User: The target is an autophagy-related protein from Steinernema, and the binder is a nanobody. Residues are counted straight along each chain.
Target sequence: MLGPYPKRAMYKKSFQESRNFADRRVQFQRVQQSNPDKVPVIIERYAGETALPEMDSCQFLVHADTTLSQLIYLVRVRLQLTPSQALMLYVNNAMVSSSTTIRRVQRDFANEDGFVYITYASQSAFG
Starting nanobody sequence: QVQLQESGGGLVQAGGSLRLSCAASGRTYRLLSMGWFRQAPGKEREFVTAIDLISRDTNYADSVKGRFTISRDNAKNTAYLQMNSLKPEDTAVYYCAGSNRERFNSPSEIDYWGQGTQVTVSS

Modelled complex:
């Protein structure tokens, strides 16, 4: 059964859908080796989202001391959201405290390929 | 509301060095970039340098490249400007700047200004 966001025939493949595990792992290792103080992060729109646009790029290299609250604000600016528009970030489909650093997010929630995956949505249904 | 406080200005001989500091307080999660502008008497405020607070990418005015370095303390909401090989034409009031945008190079893009600190380079 389709949820409240019916699928469209033509939508962009995600970072994981467009790249196999081995390629993602190699890319992660290369980037991390060259940038020990930063965390490679993938930030993408929730697949069922209909109110928020996609960003131009999903790949971010984020300094380890950056907090999720700073990332929330970055996404709001990139999407040109008004203060009244809702924005939620999910790390592996779970909400994490906005005061958490990306260093801690990497430690606790990194994917097996090494990347931190963050999804944004306009709904607060999960949290 | 973000507040910016500069320090480190002063008088220095040509060829010398100074380090400016800018501490941010308040709603600092709204700062996506920080940097400096400077204003000499009778001139418009001009861009010196900026740092993206998330990516840590930096940008410099051509007139200061290779001599000035912007950096940020990881644990403190503080940016630093190391100024080396100072010239008399570097004499100006230096203003810390902060923006709700990821980058800037003009005063119209600035959301928060510091009070300014005088840097005087004597020959």
């Amino acid at each position: 059964m389709l949820g409240p966001y019916p699928k469209r025939a033509m939508y962009k493949k995600s970072f994981q859908e467009s790249r196999n595990f081995a390629d993602r792992r190699v890319q992660f290792q290369r980037v991390q080796q060259s940038n020990p103080d930063k965390v490679p992060v993938i930030i993408e729109r929730y697949a069922g989202e209909t109110a928020l646009p996609e960003m131009d790029s999903c790949q971010f290299l984020v300094h380890a001391d950056t907090t999720l609250s700073q990332l929330i604000y970055l996404v709001r600016v990139r999407l040109q959201l008004t203060p009244s528009q809702a924005l939620m970030l999910y790390v592996n489909n779970a909400m994490v405290s906005s005061s958490t650093t990306i260093r801690r997010v990497q430690r606790d929630f990194a994917n097996e390929d090494g990347f931190v995956y963050i999804t944004y949505a306009s709904q607060s249904a999960f949290g | 509301q973000v507040q910016l406080q500069e320090s480190g200005g002063g008088l220095v001989q040509a060829g010398g060095s100074l380090r400016l500091s800018c501490a941010a307080s308040g709603r600092t999660y709204r700062l996506l970039s920080m940097g400096w502008f400077r204003q000499a008497p009778g001139k418009e405020r001009e861009f010196v340098t900026a740092i993206d607070l998330i990516s840590r990418d930096t940008n410099y005015a051509d007139s200061v490249k290779g001599r000035f370095t912007i950096s940020r303390d990881n644990a403190k909401n503080t940016a630093y400007l190391q100024m080396n090989s100072l010239k008399p034409e570097d004499t100006a009031v230096y203003y810390c700047a902060g923006s709700n945008r990821e980058r800037f190079n003009s005063p119209s893009e600035i959301d928060y200004w510091g009070q300014g600190t005088q840097v005087t380079v004597s020959s």
Every structure and every verdict here is computed, and none of it has been measured at the bench. The starting nanobody is the first template. Round one makes two changes to it, L32P in CDR1 and S55K in CDR2. How does the pair fare?

Reply: Together they are predicted to be strongly harmful, so the template stays as it is. In the template, the binder's L32 lies against Y73, L74 and V77 of the target, a largely greasy patch, while the backbone of S55 hydrogen-bonds to the target's K38. With both changes in, the model can't place the nanobody with any confidence, so there are no reliable new contacts to read. One possible reason is size: lysine is much bulkier than serine, where the chain runs close to the target. The two changes come together, so neither can be blamed alone.

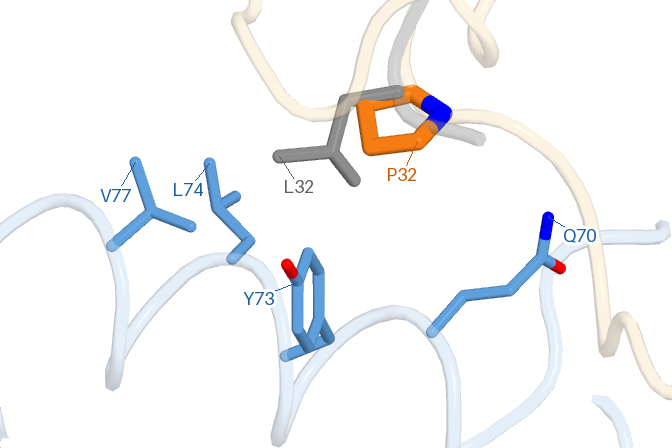
L32P, laid onto the earlier design's pose, near target residues Y73, L74 and V77; the old side chain is gray, the new one orange and the target blue. In every panel, a dashed line is a polar contact in that particular model; a bond that most other predictions lack is treated as absent in the text.

User: The next round goes back to the template and tries R30S in CDR1 with I54L in CDR2. Leucine and isoleucine are close relatives, so what happens?

Reply: This pair, too, is expected to be strongly harmful, and it is dropped. In the template, R30 rests against the target's Y73. I54 has a busier role: its side chain sits among V62, T66, Q70 and L74, and its backbone pairs with the backbone of H63. The variant has no trustworthy placement, so the fate of those contacts is unknown. Leucine is as greasy as isoleucine but branches differently, so shape may matter at 54. The loss of R30 could equally be responsible.

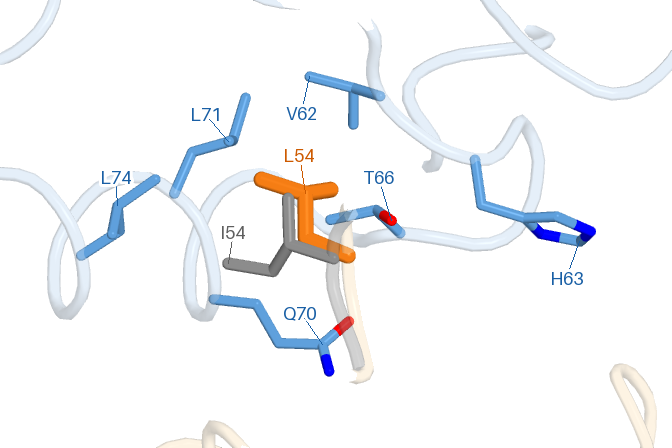
I54L, laid onto the earlier design's pose, with target residues V62, T66, Q70 and L74.

User: Now two neighbors in CDR2 change on the same template: I54V and R56G. Does the smaller pair fit?

Reply: The prediction is again strongly harmful, and the template doesn't move. R56 starts out lying against the target's H63 and hydrogen-bonding to it, next to the I54 contacts already described. Valine stays greasy but is one carbon shorter than isoleucine, and glycine has no side chain to offer H63. Lost contact area is a plausible reason, though the model gives no dependable view of the variant, and the round can't say which change costs more.

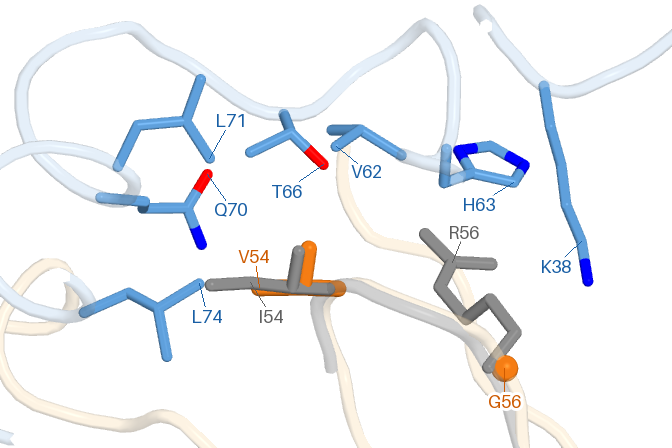
I54V and R56G, laid onto the earlier design's pose, near target residues H63, T66, Q70 and L74.

User: Position 56 comes up again, this time as R56Y, together with I110V in CDR3. What does the template make of those?

Reply: They are predicted to be helpful, so both are carried forward and the template now has Y56 and V110. Y56 gives up arginine's hydrogen bond to the target's H63 but still lies against it. Nearby, the backbone of I54 gains a hydrogen bond to T66, D57 forms a salt bridge with K38, and the side chain of N74, in the framework, bonds to the backbone of D65. On the other side of the ledger, E102 no longer rests against R78, though their salt bridge remains. An aromatic ring may simply suit the space beside H63. Residue 110 has no steady contact with the target before or after, but the round doesn't test R56Y without it.

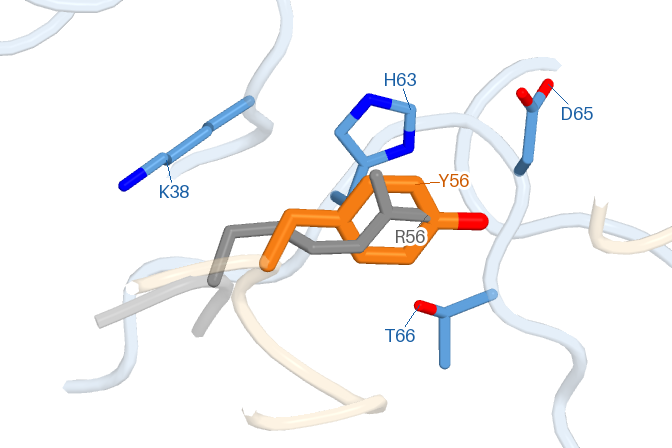
R56Y beside target residues H63, K38, D65 and T66.

User: From that new template, the next round tries L32T in CDR1 and N100G in CDR3. Helpful or not?

Reply: Strongly harmful, by the prediction, and neither change is kept. L32 still covers Y73, L74 and V77 in the template, and N100 also leans on Y73. Threonine is smaller and more polar than leucine, a poorer match for that greasy patch, and glycine removes N100's side chain altogether. That reading is only an inference, because the variant isn't confidently placed and the two losses can't be told apart.

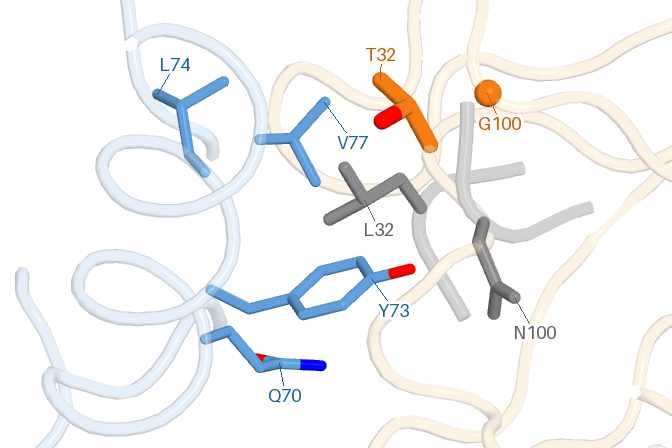
L32T and N100G near target residues Y73, L74 and V77.

User: What about R30L in CDR1 with I54G in CDR2?

Reply: That combination is modelled as strongly harmful, and the template holds. R30 would trade its charge for a greasy side chain beside the target's Y73, while I54 would lose its side chain entirely. Without it, nothing is left to fill the space among V62, T66, Q70 and L74, which may be the larger problem. Still, with no reliable placement for the variant, R30L never gets a fair hearing of its own.

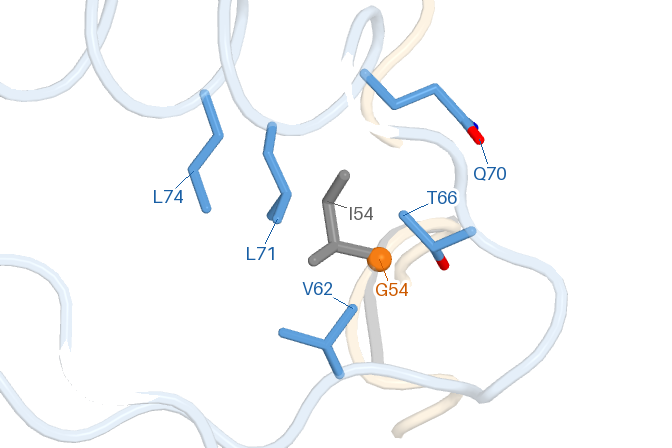
I54G, laid onto the earlier design's pose, with target residues V62, T66, Q70 and L74.

User: The next round stays in CDR2 with Y56Q and D57E. The second keeps the negative charge, so does the pair get by?

Reply: It is predicted to be harmful, though less severely than the rounds that fell before it, and the template keeps Y56 and D57. Here the model does offer a clear view. Q56 still lies against the target's H63 and even hydrogen-bonds to it. But E57 has no steady contact, so the salt bridge with K38 is gone. I54's backbone bond to T66 and N74's bond to the backbone of D65 disappear too, while Y29 gains a contact with S69. Glutamate has aspartate's charge on a longer side chain, so length may matter at 57. The swap at 56 could also contribute.

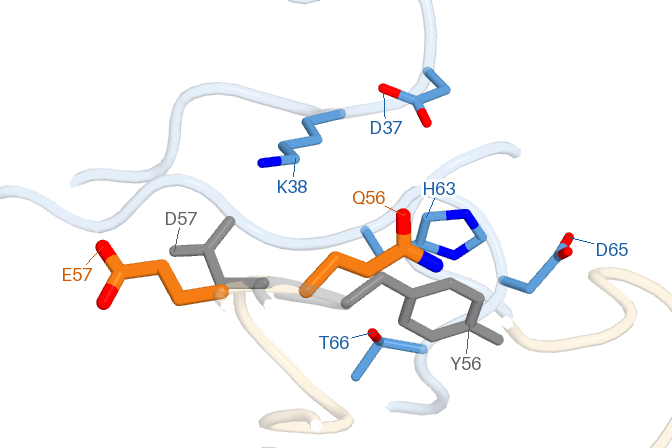
Y56Q and D57E near target residues K38, H63, D65 and T66.

User: Next come Y29F in CDR1 and I54K in CDR2. How do they do?

Reply: Strongly harmful is the prediction, and both are set aside. Y29 makes only marginal contact with the target's S69, Q70 and Y73, whereas I54 is deeply involved with V62, T66, Q70 and L74. Lysine would bring a positive charge to a spot where a greasy side chain now sits, a likely burden. The variant has no dependable placement, though, and Y29F isn't tested separately.

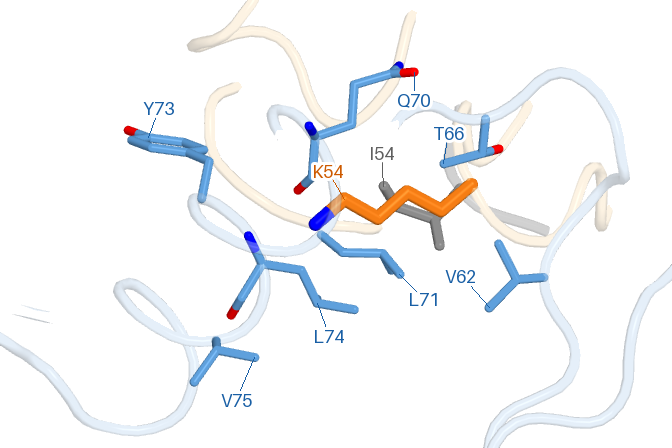
I54K, laid onto the earlier design's pose, with target residues V62, T66, Q70 and L74.

User: Position 29 changes again, now as Y29L, with P107A in CDR3. What is the verdict?

Reply: Helpful, according to the prediction. Both changes join the template, which now has L29, Y56, A107 and V110. Where Y29 only grazed the target, L29 settles against S69. Leucine is smaller than tyrosine and may sit more snugly there. Residue 107 has no steady contact in either version, so nothing visible at the interface explains a contribution from it, but its share remains untested.

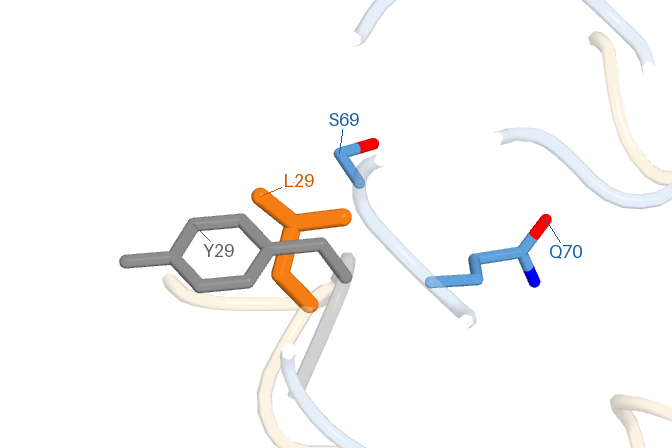
Y29L beside target residues S69 and Q70.

User: On that template, R30I in CDR1 is paired with N100K in CDR3. Does it hold up?

Reply: It does better than that: the pair is predicted to be helpful, and I30 and K100 are carried forward. I30 rests against the target's Y73 just as R30 did, and neighboring L29 now reaches Q70 as well as S69. N100 had only a faint contact with Y73 and V77, and K100 has no steady one. A greasy side chain may be more at ease than a charged one against the ring of Y73, though this round can't separate that from the change at 100.

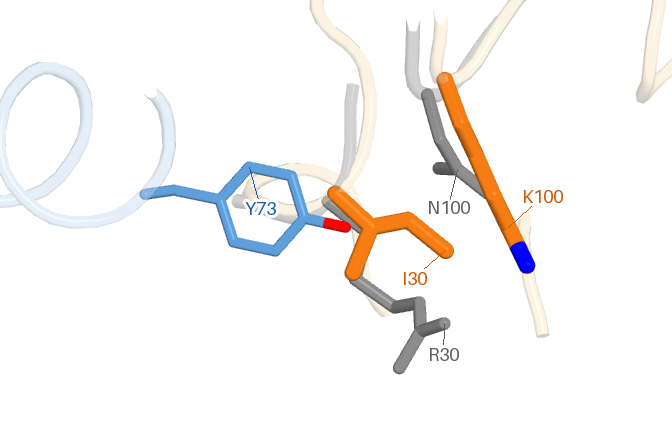
R30I and N100K near target residue Y73.

User: Now L32I in CDR1 and I54Y in CDR2. Both stay fairly hydrophobic, so are they tolerated?

Reply: No, the pair is predicted to be strongly harmful, and L32 and I54 stay. L32 covers Y73, L74 and V77 on the target, and I54 sits among V62, T66, Q70 and L74. Tyrosine is much larger than isoleucine and may not fit in that space. The variant isn't placed with confidence, so this is a guess, and L32I may share the blame.

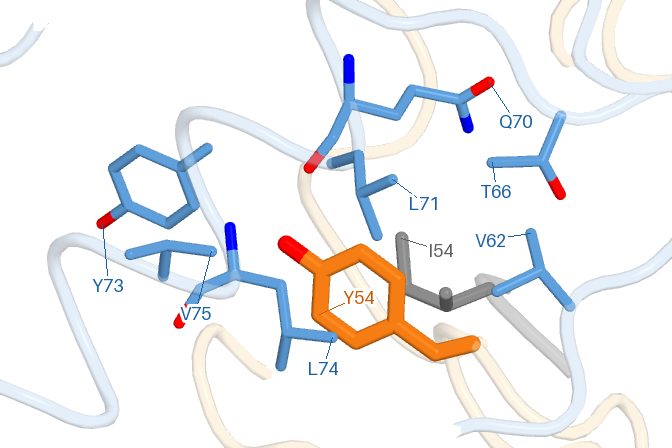
I54Y, laid onto the earlier design's pose, with target residues V62, T66, Q70 and L74.

User: The next round puts arginine back at two positions, I30R and Y56R. Does the template miss them?

Reply: Apparently not: restoring them is predicted to be strongly harmful, so I30 and Y56 remain. The contacts don't explain why. R30 still lies against the target's Y73, and R56 still lies against H63 and regains a hydrogen bond to it. On paper, little is lost. The result does fit the earlier rounds in which these arginines were replaced, but it leaves open which position matters more.

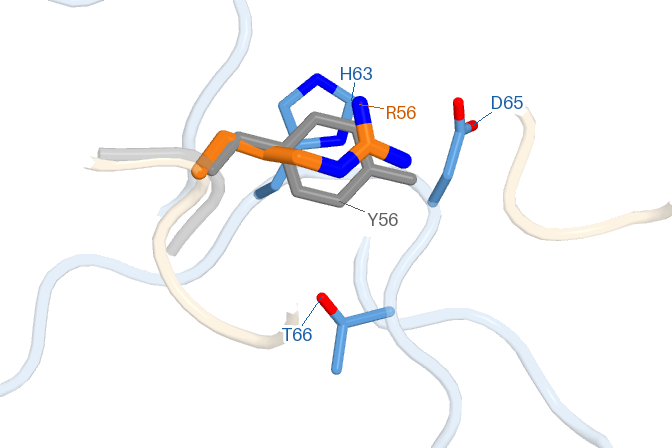
Y56R near target residues H63, D65 and T66.

User: What about S55W in CDR2 with E102D in CDR3?

Reply: The pair is expected to be strongly harmful and is not kept. S55 bonds to the target's K38 through its backbone, and E102 lies against L74 and R78 while forming a salt bridge with R78. Aspartate would keep the charge on a shorter side chain, but tryptophan is a very large replacement for serine, and crowding is a reasonable suspicion. With no confident placement, the two effects can't be separated.

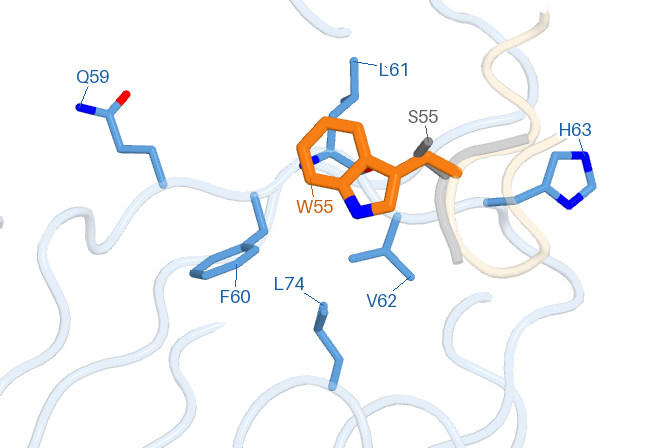
S55W, laid onto the earlier design's pose, near target residues L61, V62 and H63.

User: And L29K in CDR1 with L53S in CDR2?

Reply: Those are predicted to be strongly harmful, so both leucines stay. This variant can be read: K29 loses the contacts with the target's S69 and Q70 and only brushes Y73. Lysine's charge favors water over close packing, which may be why. S53 keeps the same faint contact with T66 and Q70 that L53 had, so the visible loss is at 29, although a cost at 53 can't be excluded.

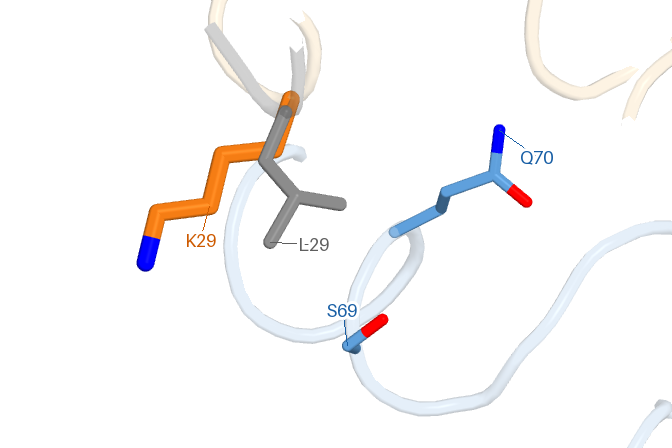
L29K near target residues S69 and Q70.

User: Then L32I returns, this time with S55K. Does the new partner change the picture?

Reply: It doesn't; the prediction is strongly harmful, and the template is unchanged. L32 keeps its place over Y73, L74 and V77, and S55 keeps its backbone bond to K38. Lysine at 55 would set a positive charge near the target's own K38, and like charges repel. That may contribute, but the variant has no reliable placement and L32I is again part of a pair.

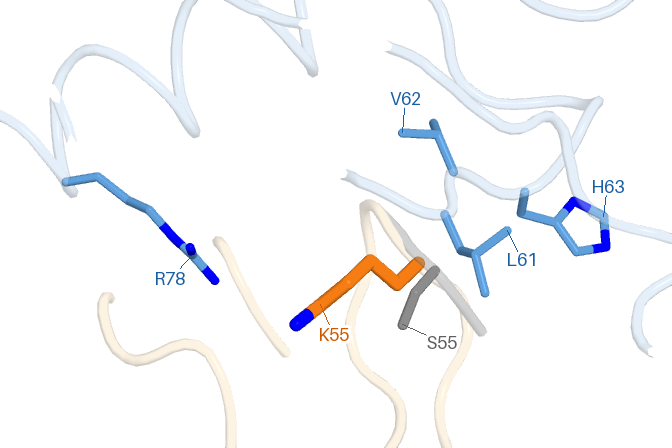
S55K near target residues L61, V62, H63 and R78.

User: So which design comes out best, and how does it compare with the start?

Reply: The best is the template with Y29L, R30I, R56Y, N100K, P107A and I110V. Taken together, these changes are predicted to be strongly helpful relative to the start, and the interface is modelled with confidence.
Final nanobody sequence: QVQLQESGGGLVQAGGSLRLSCAASGRTLILLSMGWFRQAPGKEREFVTAIDLISYDTNYADSVKGRFTISRDNAKNTAYLQMNSLKPEDTAVYYCAGSKRERFNSASEVDYWGQGTQVTVSS

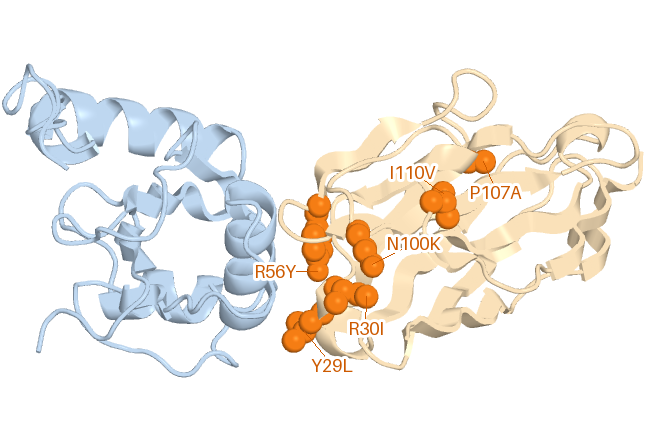
The whole final complex, target pale blue and binder pale orange, with the side chains that differ from the start as orange spheres.

User: What does this target want from a binder, then?

Reply: The predictions favor a greasy core flanked by a few well-placed polar and charged contacts. At the center is I54, among the target's V62, T66, Q70 and L74. Leucine, valine, glycine, lysine and tyrosine all appear there in strongly harmful rounds, always with a partner change, so keeping isoleucine is the safer choice. L32, over Y73, L74 and V77, looks similar: proline, threonine and isoleucine all fall, again never alone.

At 29, the predictions favor leucine against S69 and Q70, and lysine looks like a poor choice. At 30, isoleucine beside Y73 does well in its pair; leucine was seen only alongside the damaging round with I54G, so it remains an open question. At 56, tyrosine against H63 is favored over arginine or glutamine, even though both of those can hydrogen-bond to H63. One more hydrogen bond is not a reliable sign of a better design.

Around that core, S55 is best left small, since lysine and tryptophan both appear only in strongly harmful rounds. Acidic side chains suit the target's basic residues: D57 pairs with K38, and E102 with R78. Swapping one acid for the other is not clearly safe at either place, though each swap had a partner. N74 is worth keeping for its bonds to Q70 and the backbone of D65. Positions 100, 107 and 110 make no steady contact in the final design, so their changes are best regarded as passengers whose value is unproven.